Q: The target is ClpS from Neisseria, the adapter protein of the ATP-dependent Clp protease.

Target sequence: MGHAMTAQHQSDTLLHRLNTLPPKRYGVFLLNDDYTTMEFVVEILTEIFMLGQEQAVAVMLSVHHEGKGLCGTYTRDIAQTKQQQVMQRAKAEGHPLQCIVEEI

Starting minibinder, 83 residues: SPEEAAKVIGFFRAFGNFKIPRRLQEIIENAGSEEEAYRLVREEAIRFAVEQGESREEAERKAEENRENIAAYVRLEMRLRDQ

Where do they meet?

A: The site combines a target loop, N32 to T37, with helices bearing hydrophobic residues such as M38, V57 and M60 and polar ones such as Q53 and H64. All structures and binding effects here are computed predictions, not measurements.

Q: Binder F12 contacts target M38, M60 and L61, R13 grazes target M38, E39 and V42, and I20 meets target H64. Is F12Y/R13K/I20F favourable for binding?

A: Yes, predicted binding improves greatly, making this the running best. Y12 contacts target M38, M60 and H64, K13 meets target E39 and V42, and F20 has no lasting partner. Binder G16 gains a backbone hydrogen bond with target M38. Closer seating may explain the gain, but no single swap can be credited.

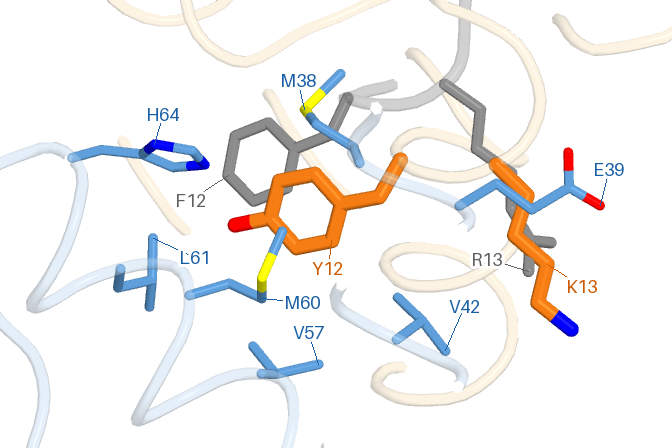
F12Y/R13K near target M38, E39, V42 and M60, with old side chains gray, new ones orange and target residues blue. Throughout, dashed lines are the polar contacts of just the one model drawn; the text goes by what most predictions agree on, which may be fewer bonds.

Q: Binder Q25 hydrogen-bonds to the target's H64 backbone, while binder A63 lies off the interface. Does Q25R/A63V damage binding?

A: It doesn't; predicted binding improves, and both swaps carry forward. R25 keeps that bond and binder V63 stays off the interface, so the contacts leave the gain unexplained.

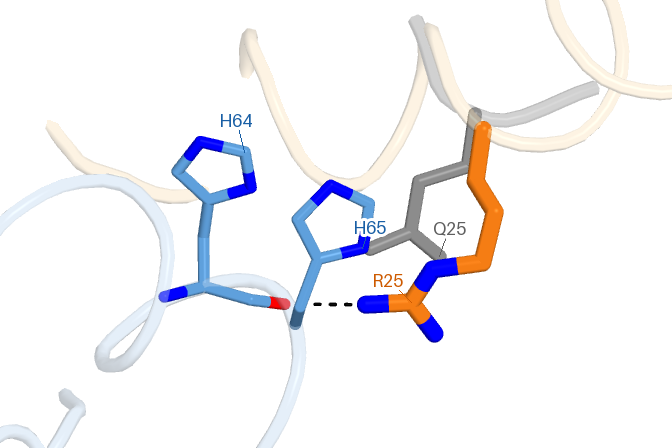
Q25R beside target H64 and H65.

Q: Binder P2 skims target Q53 and E54, P21 rests against target M38 and H64, and E26 has no regular partner. Does P2R/P21L/E26D strengthen binding?

A: Yes, modelled binding strengthens, and this becomes the running best. R2's backbone hydrogen-bonds to target E54, L21 keeps proline's partners, and D26 stays clear. Binder Y12 trades target H64 for V42 and V57. Replacing prolines may steady the helices, though the swaps aren't separated.

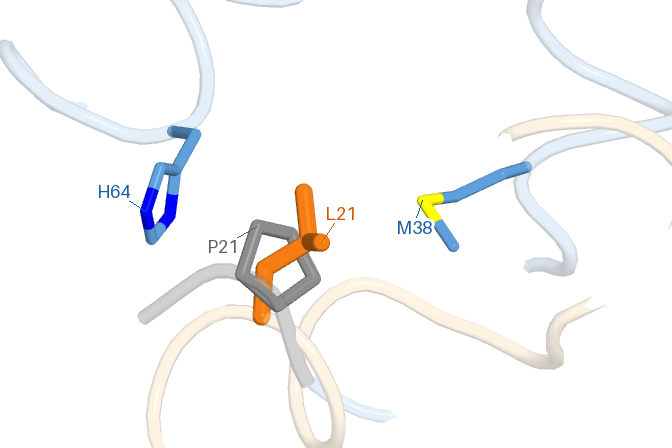
P21L beside target M38 and H64.

Q: Binder L21 touches target M38 and H64, and R25 bonds to that histidine's backbone. Is L21D/R25H favourable?

A: No, it is predicted to be highly unfavourable. D21 retains only target M38, and H25 just brushes target H64 and H65. A carboxylate probably suits this greasy spot poorly, and histidine may lack arginine's reach.

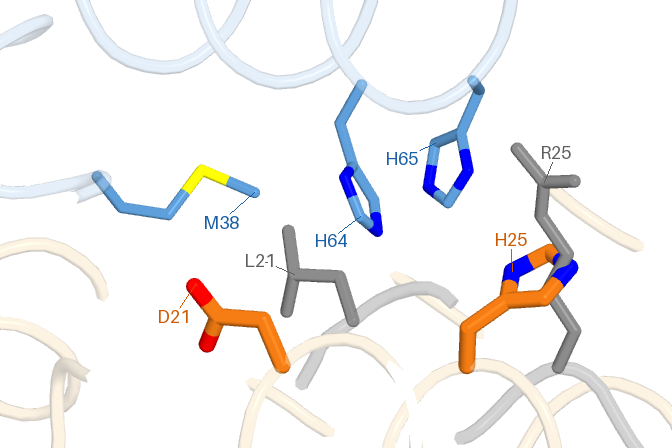
L21D/R25H near target M38, H64 and H65.

Q: Binder K13 lies against target E39, and binder V63 has no stable contact. Does K13R/V63A damage binding?

A: It doesn't; predicted binding is stable, and the running best stands. R13 grazes target E39 and V42, while binder A63 remains clear. Neither original side chain seems essential.

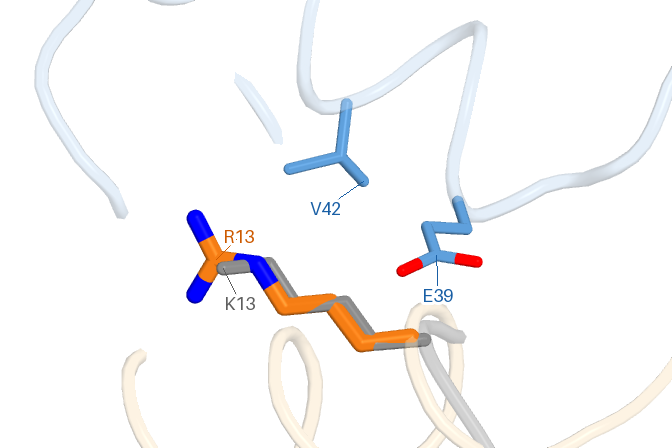
K13R near target E39 and V42.

Q: Binder F18 nestles among target N32, M38, M60, V63 and H64, with L21 against target M38 and H64. Does F18H/L21I strengthen binding?

A: No, computed binding gets much weaker. H18 contacts only target D34, I21 only target H64, and binder G16 loses its backbone bond. Smaller, polar histidine probably cannot fill the largely hydrophobic pocket, though L21I may contribute.

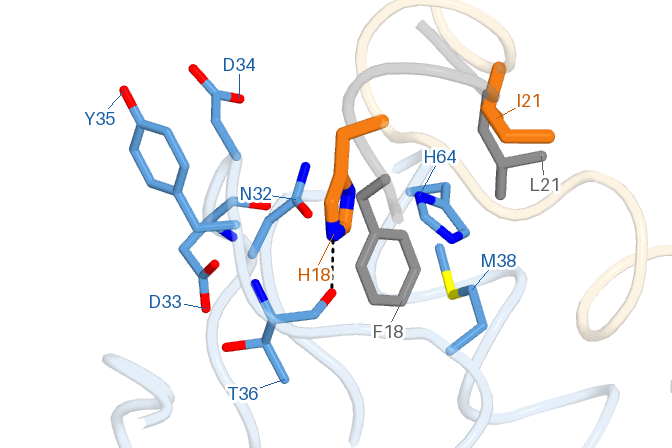
F18H/L21I near target N32, D34, M38 and H64.

Q: Binder F18 fills that pocket, K13 meets target E39, and E77 hydrogen-bonds to target H65. Is K13Y/F18A/E77R favourable?

A: No, the prediction is very unfavourable, and the binder cannot be placed reliably. Emptying the pocket is a plausible cause, but the other swaps could share the blame.

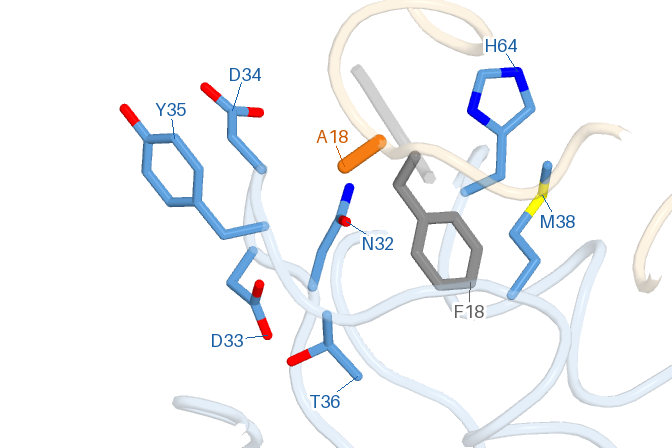
F18A laid onto the earlier design's pose, near target N32, M38 and H64.

Q: Binder K13 touches target E39, and R25 bonds to the target's H64 backbone. Does K13R/R25L damage binding?

A: It doesn't; modelled binding holds, though neither swap is kept. R13 meets target V42, and L25 leans on target H64 and H65. Packing may compensate for the lost hydrogen bond.

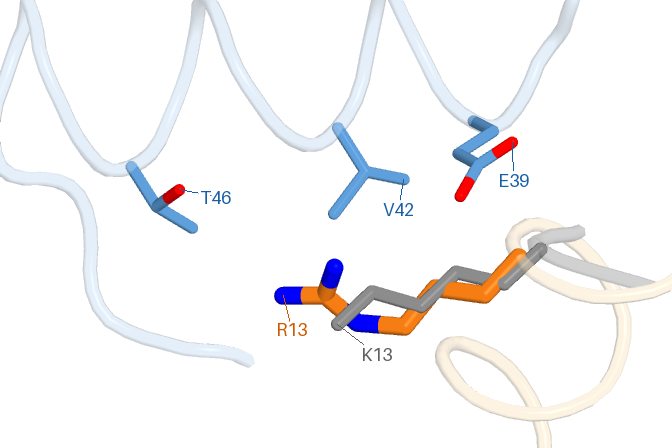
K13R near target E39, V42 and T46.

Q: Binder A6 grazes target Q53, and G16 pairs backbones with target M38. Does A6E/G16D strengthen binding?

A: No, predicted binding weakens sharply. E6 contacts target Q53, and D16 hydrogen-bonds to the target's M38 and E39 backbone. However, binder Y12 loses target V42 and V57, and N17 loses its bond to target D34. A side chain replacing glycine may disturb the loop's seating.

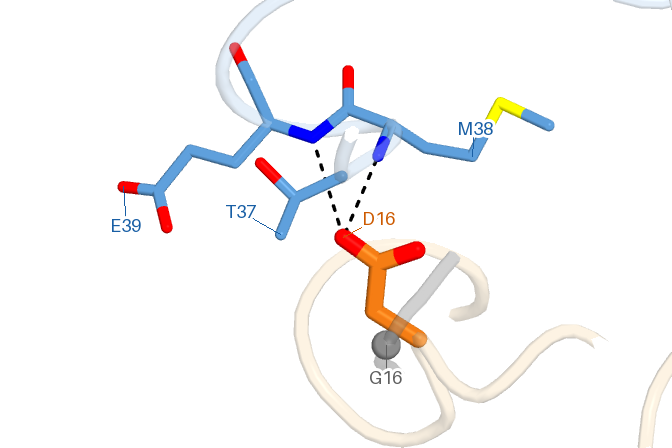
G16D beside target T37, M38 and E39.

Q: Binder A6 skims target Q53, Y12 covers target M38, V42, V57 and M60, and N17 bonds to the target's D34 backbone. Is A6H/Y12M/N17L favourable?

A: No, it is predicted to be unfavourable. H6 hydrogen-bonds to target Q53, but M12 misses both valines, and L17 shifts to target Y35 and T37. Losing the broad ring or asparagine's hydrogen-bonding amide could explain it.

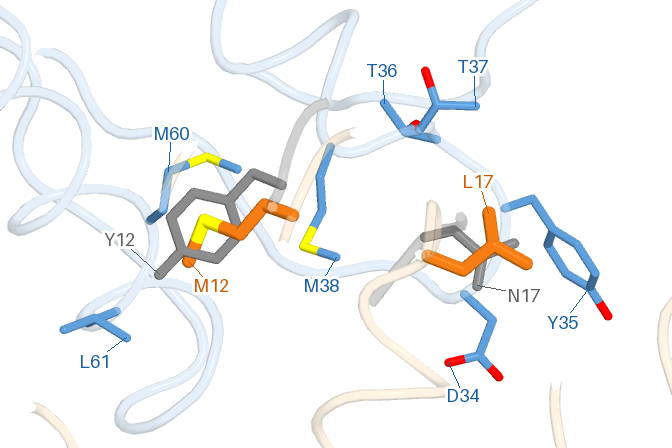
Y12M/N17L near target D34, Y35, T37, M38 and M60.

Q: Binder A5 contacts target Q53 and E54, Y12 covers its hydrophobic patch, and F18 occupies the pocket. Does A5T/Y12F/F18W damage binding?

A: It doesn't; computed binding is stable, and the running best stays. T5 keeps alanine's partners, and F12 loses target V42. W18 reaches target V41 and L97 and hydrogen-bonds to the target's M60 backbone, suggesting that the pocket accepts a larger aromatic.

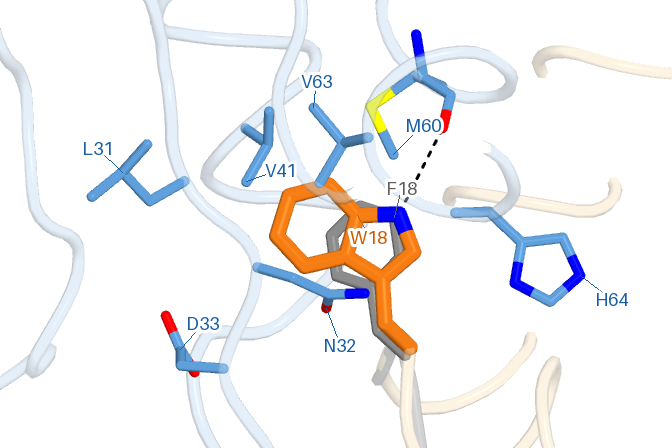
F18W among target N32, V41, M60, V63 and H64.

Q: Binder R2's backbone bonds to target E54, and Y12 spans target M38, V42, V57 and M60. Does R2P/Y12F strengthen binding?

A: No, predicted binding stays about the same, so neither is kept. P2 loses the bond, while F12 retains tyrosine's partners. Both that bond and the hydroxyl appear dispensable.

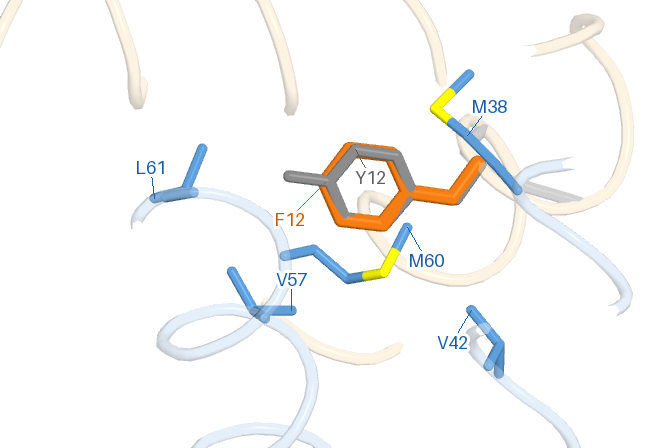
Y12F against target M38, V42, V57 and M60.

Q: Binder K13 meets target E39, while binder Q52 lies off the interface. Is K13R/Q52K favourable?

A: The prediction is neutral, leaving the running best unchanged. R13 contacts target V42, and K52 stays clear. Either long, basic side chain seems acceptable at binder position 13.

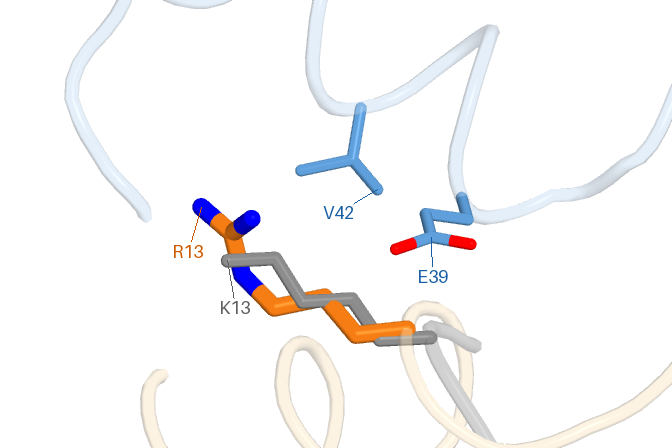
K13R beside target E39 and V42.

Q: Binder A5 sits against target Q53 and E54, and N17 bonds to target D34. Does A5L/N17S damage binding?

A: It does; modelled binding suffers badly. L5 adds target V57, but binder Y12 loses both target valines, and S17 loses the hydrogen bond. Leucine may crowd the helix, or serine may be too short.

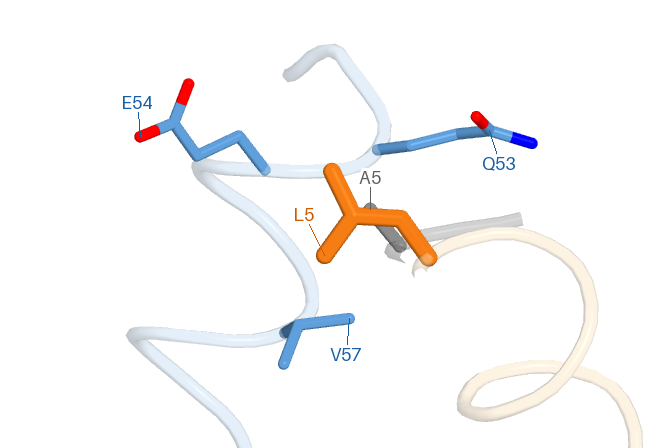
A5L near target Q53, E54 and V57.

Q: Binder K13 touches target E39, G16 bonds to target M38, and F18 fills the pocket. Does K13W/G16T/F18V strengthen binding?

A: No, predicted binding is far weaker, with no trustworthy placement to read contacts from. Valine may underfill the pocket and threonine may strain the loop, but their effects can't be separated from K13W's.

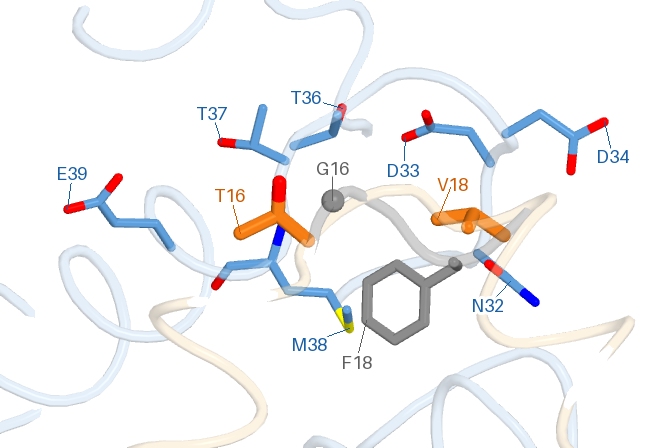
G16T/F18V laid onto the earlier design's pose, near target N32, T36 and M38.

Q: Binder Y12 lies across target M38, V42, V57 and M60, and binder E29 has no lasting partner. Is Y12W/E29A favourable?

A: No, it is computed to be unfavourable. W12 adds target L61 and A29 stays clear, but binder N17 loses target D34, and K13 loses target E39. The bulkier ring may displace its neighbours.

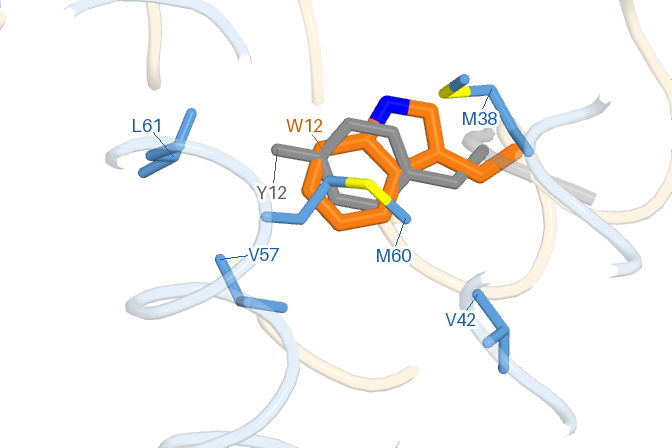
Y12W against target M38, V42, V57, M60 and L61.

Q: Binder S1 brushes target E54, while N17 bonds to target D34 and K19 rests against it. Does S1E/N17K/K19H damage binding?

A: It does; predicted binding drops steeply. E1 remains peripheral, K17 only skims target T36 and M38, and H19 hardly reaches target D34. A loosened hold on the target loop is the likely cause.

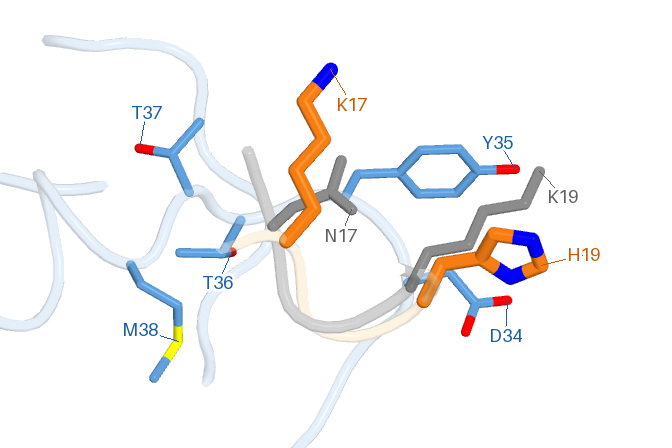
N17K/K19H near target D34, T36 and M38.

Q: Binder I9 contacts target V42, Q53 and V57, and F15 grazes target M38. Does I9E/F15L strengthen binding?

A: No, modelled binding gets much weaker. E9 hydrogen-bonds to target Q53 but loses V57, L15 has no stable contact, and binder Y12 loses both target valines. Charge beside these nonpolar residues is probably costly, though F15L may matter too.

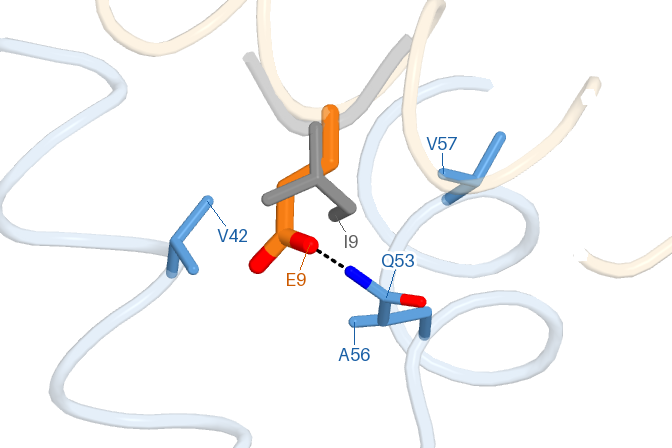
I9E near target V42, Q53 and V57.

Q: Binder S1 skims target E54, and Y12 covers target M38, V42, V57 and M60. Is S1I/Y12W favourable?

A: No, the prediction is unfavourable. I1 rests against target E54, while W12 trades target V42 for L61. Both designs with Y12W fare worse, suggesting that tryptophan is oversized here.

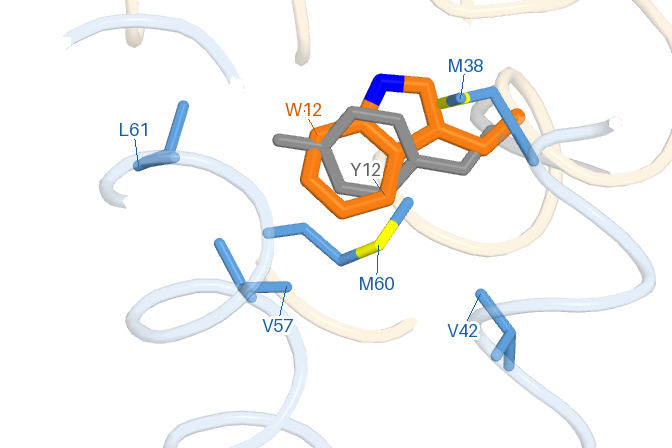
Y12W near target M38, V42, V57, M60 and L61.

Q: Which design is best overall?

A: The one carrying F12Y/R13K/I20F, Q25R/A63V and P2R/P21L/E26D. Its interface is confidently modelled, and it is predicted to bind far better than the start.

Final sequence: SREEAAKVIGFYKAFGNFKFLRRLRDIIENAGSEEEAYRLVREEAIRFAVEQGESREEAERKVEENRENIAAYVRLEMRLRDQ

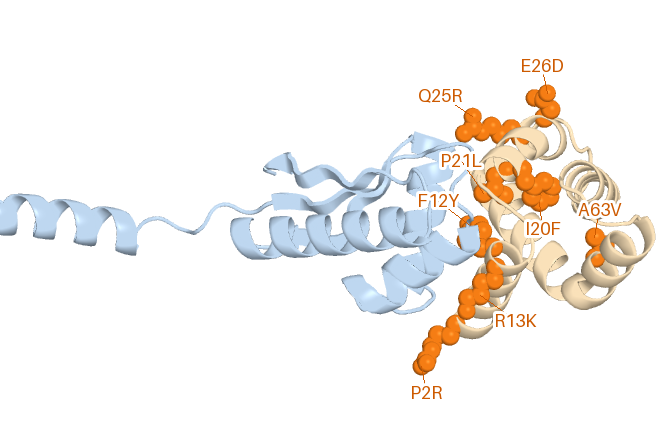
The final complex, with the target pale blue, the binder pale orange and side chains that differ from the start as orange spheres.

Q: What does this target want from a binder?

A: The predictions favour a large aromatic, phenylalanine or tryptophan, at binder position 18, in the pocket lined by target N32, M60, V63 and H64. They favour tyrosine or phenylalanine at binder position 12, across target M38, V42, V57 and M60, supported by hydrophobic I9 and L21 on the binder. In the binder's loop, G16 and N17 supply hydrogen bonds to the target's backbone at M38 and D34. Binder position 13 accepts lysine or arginine, and 25 arginine or leucine.

Because the swaps come in groups, individual blame is inferred. Still, the predictions argue against small or polar residues at binder position 18, tryptophan at 12, acidic residues at 9 or 21, and replacing G16 or N17. An added contact seems to be worth little when it unseats the neighbouring ones.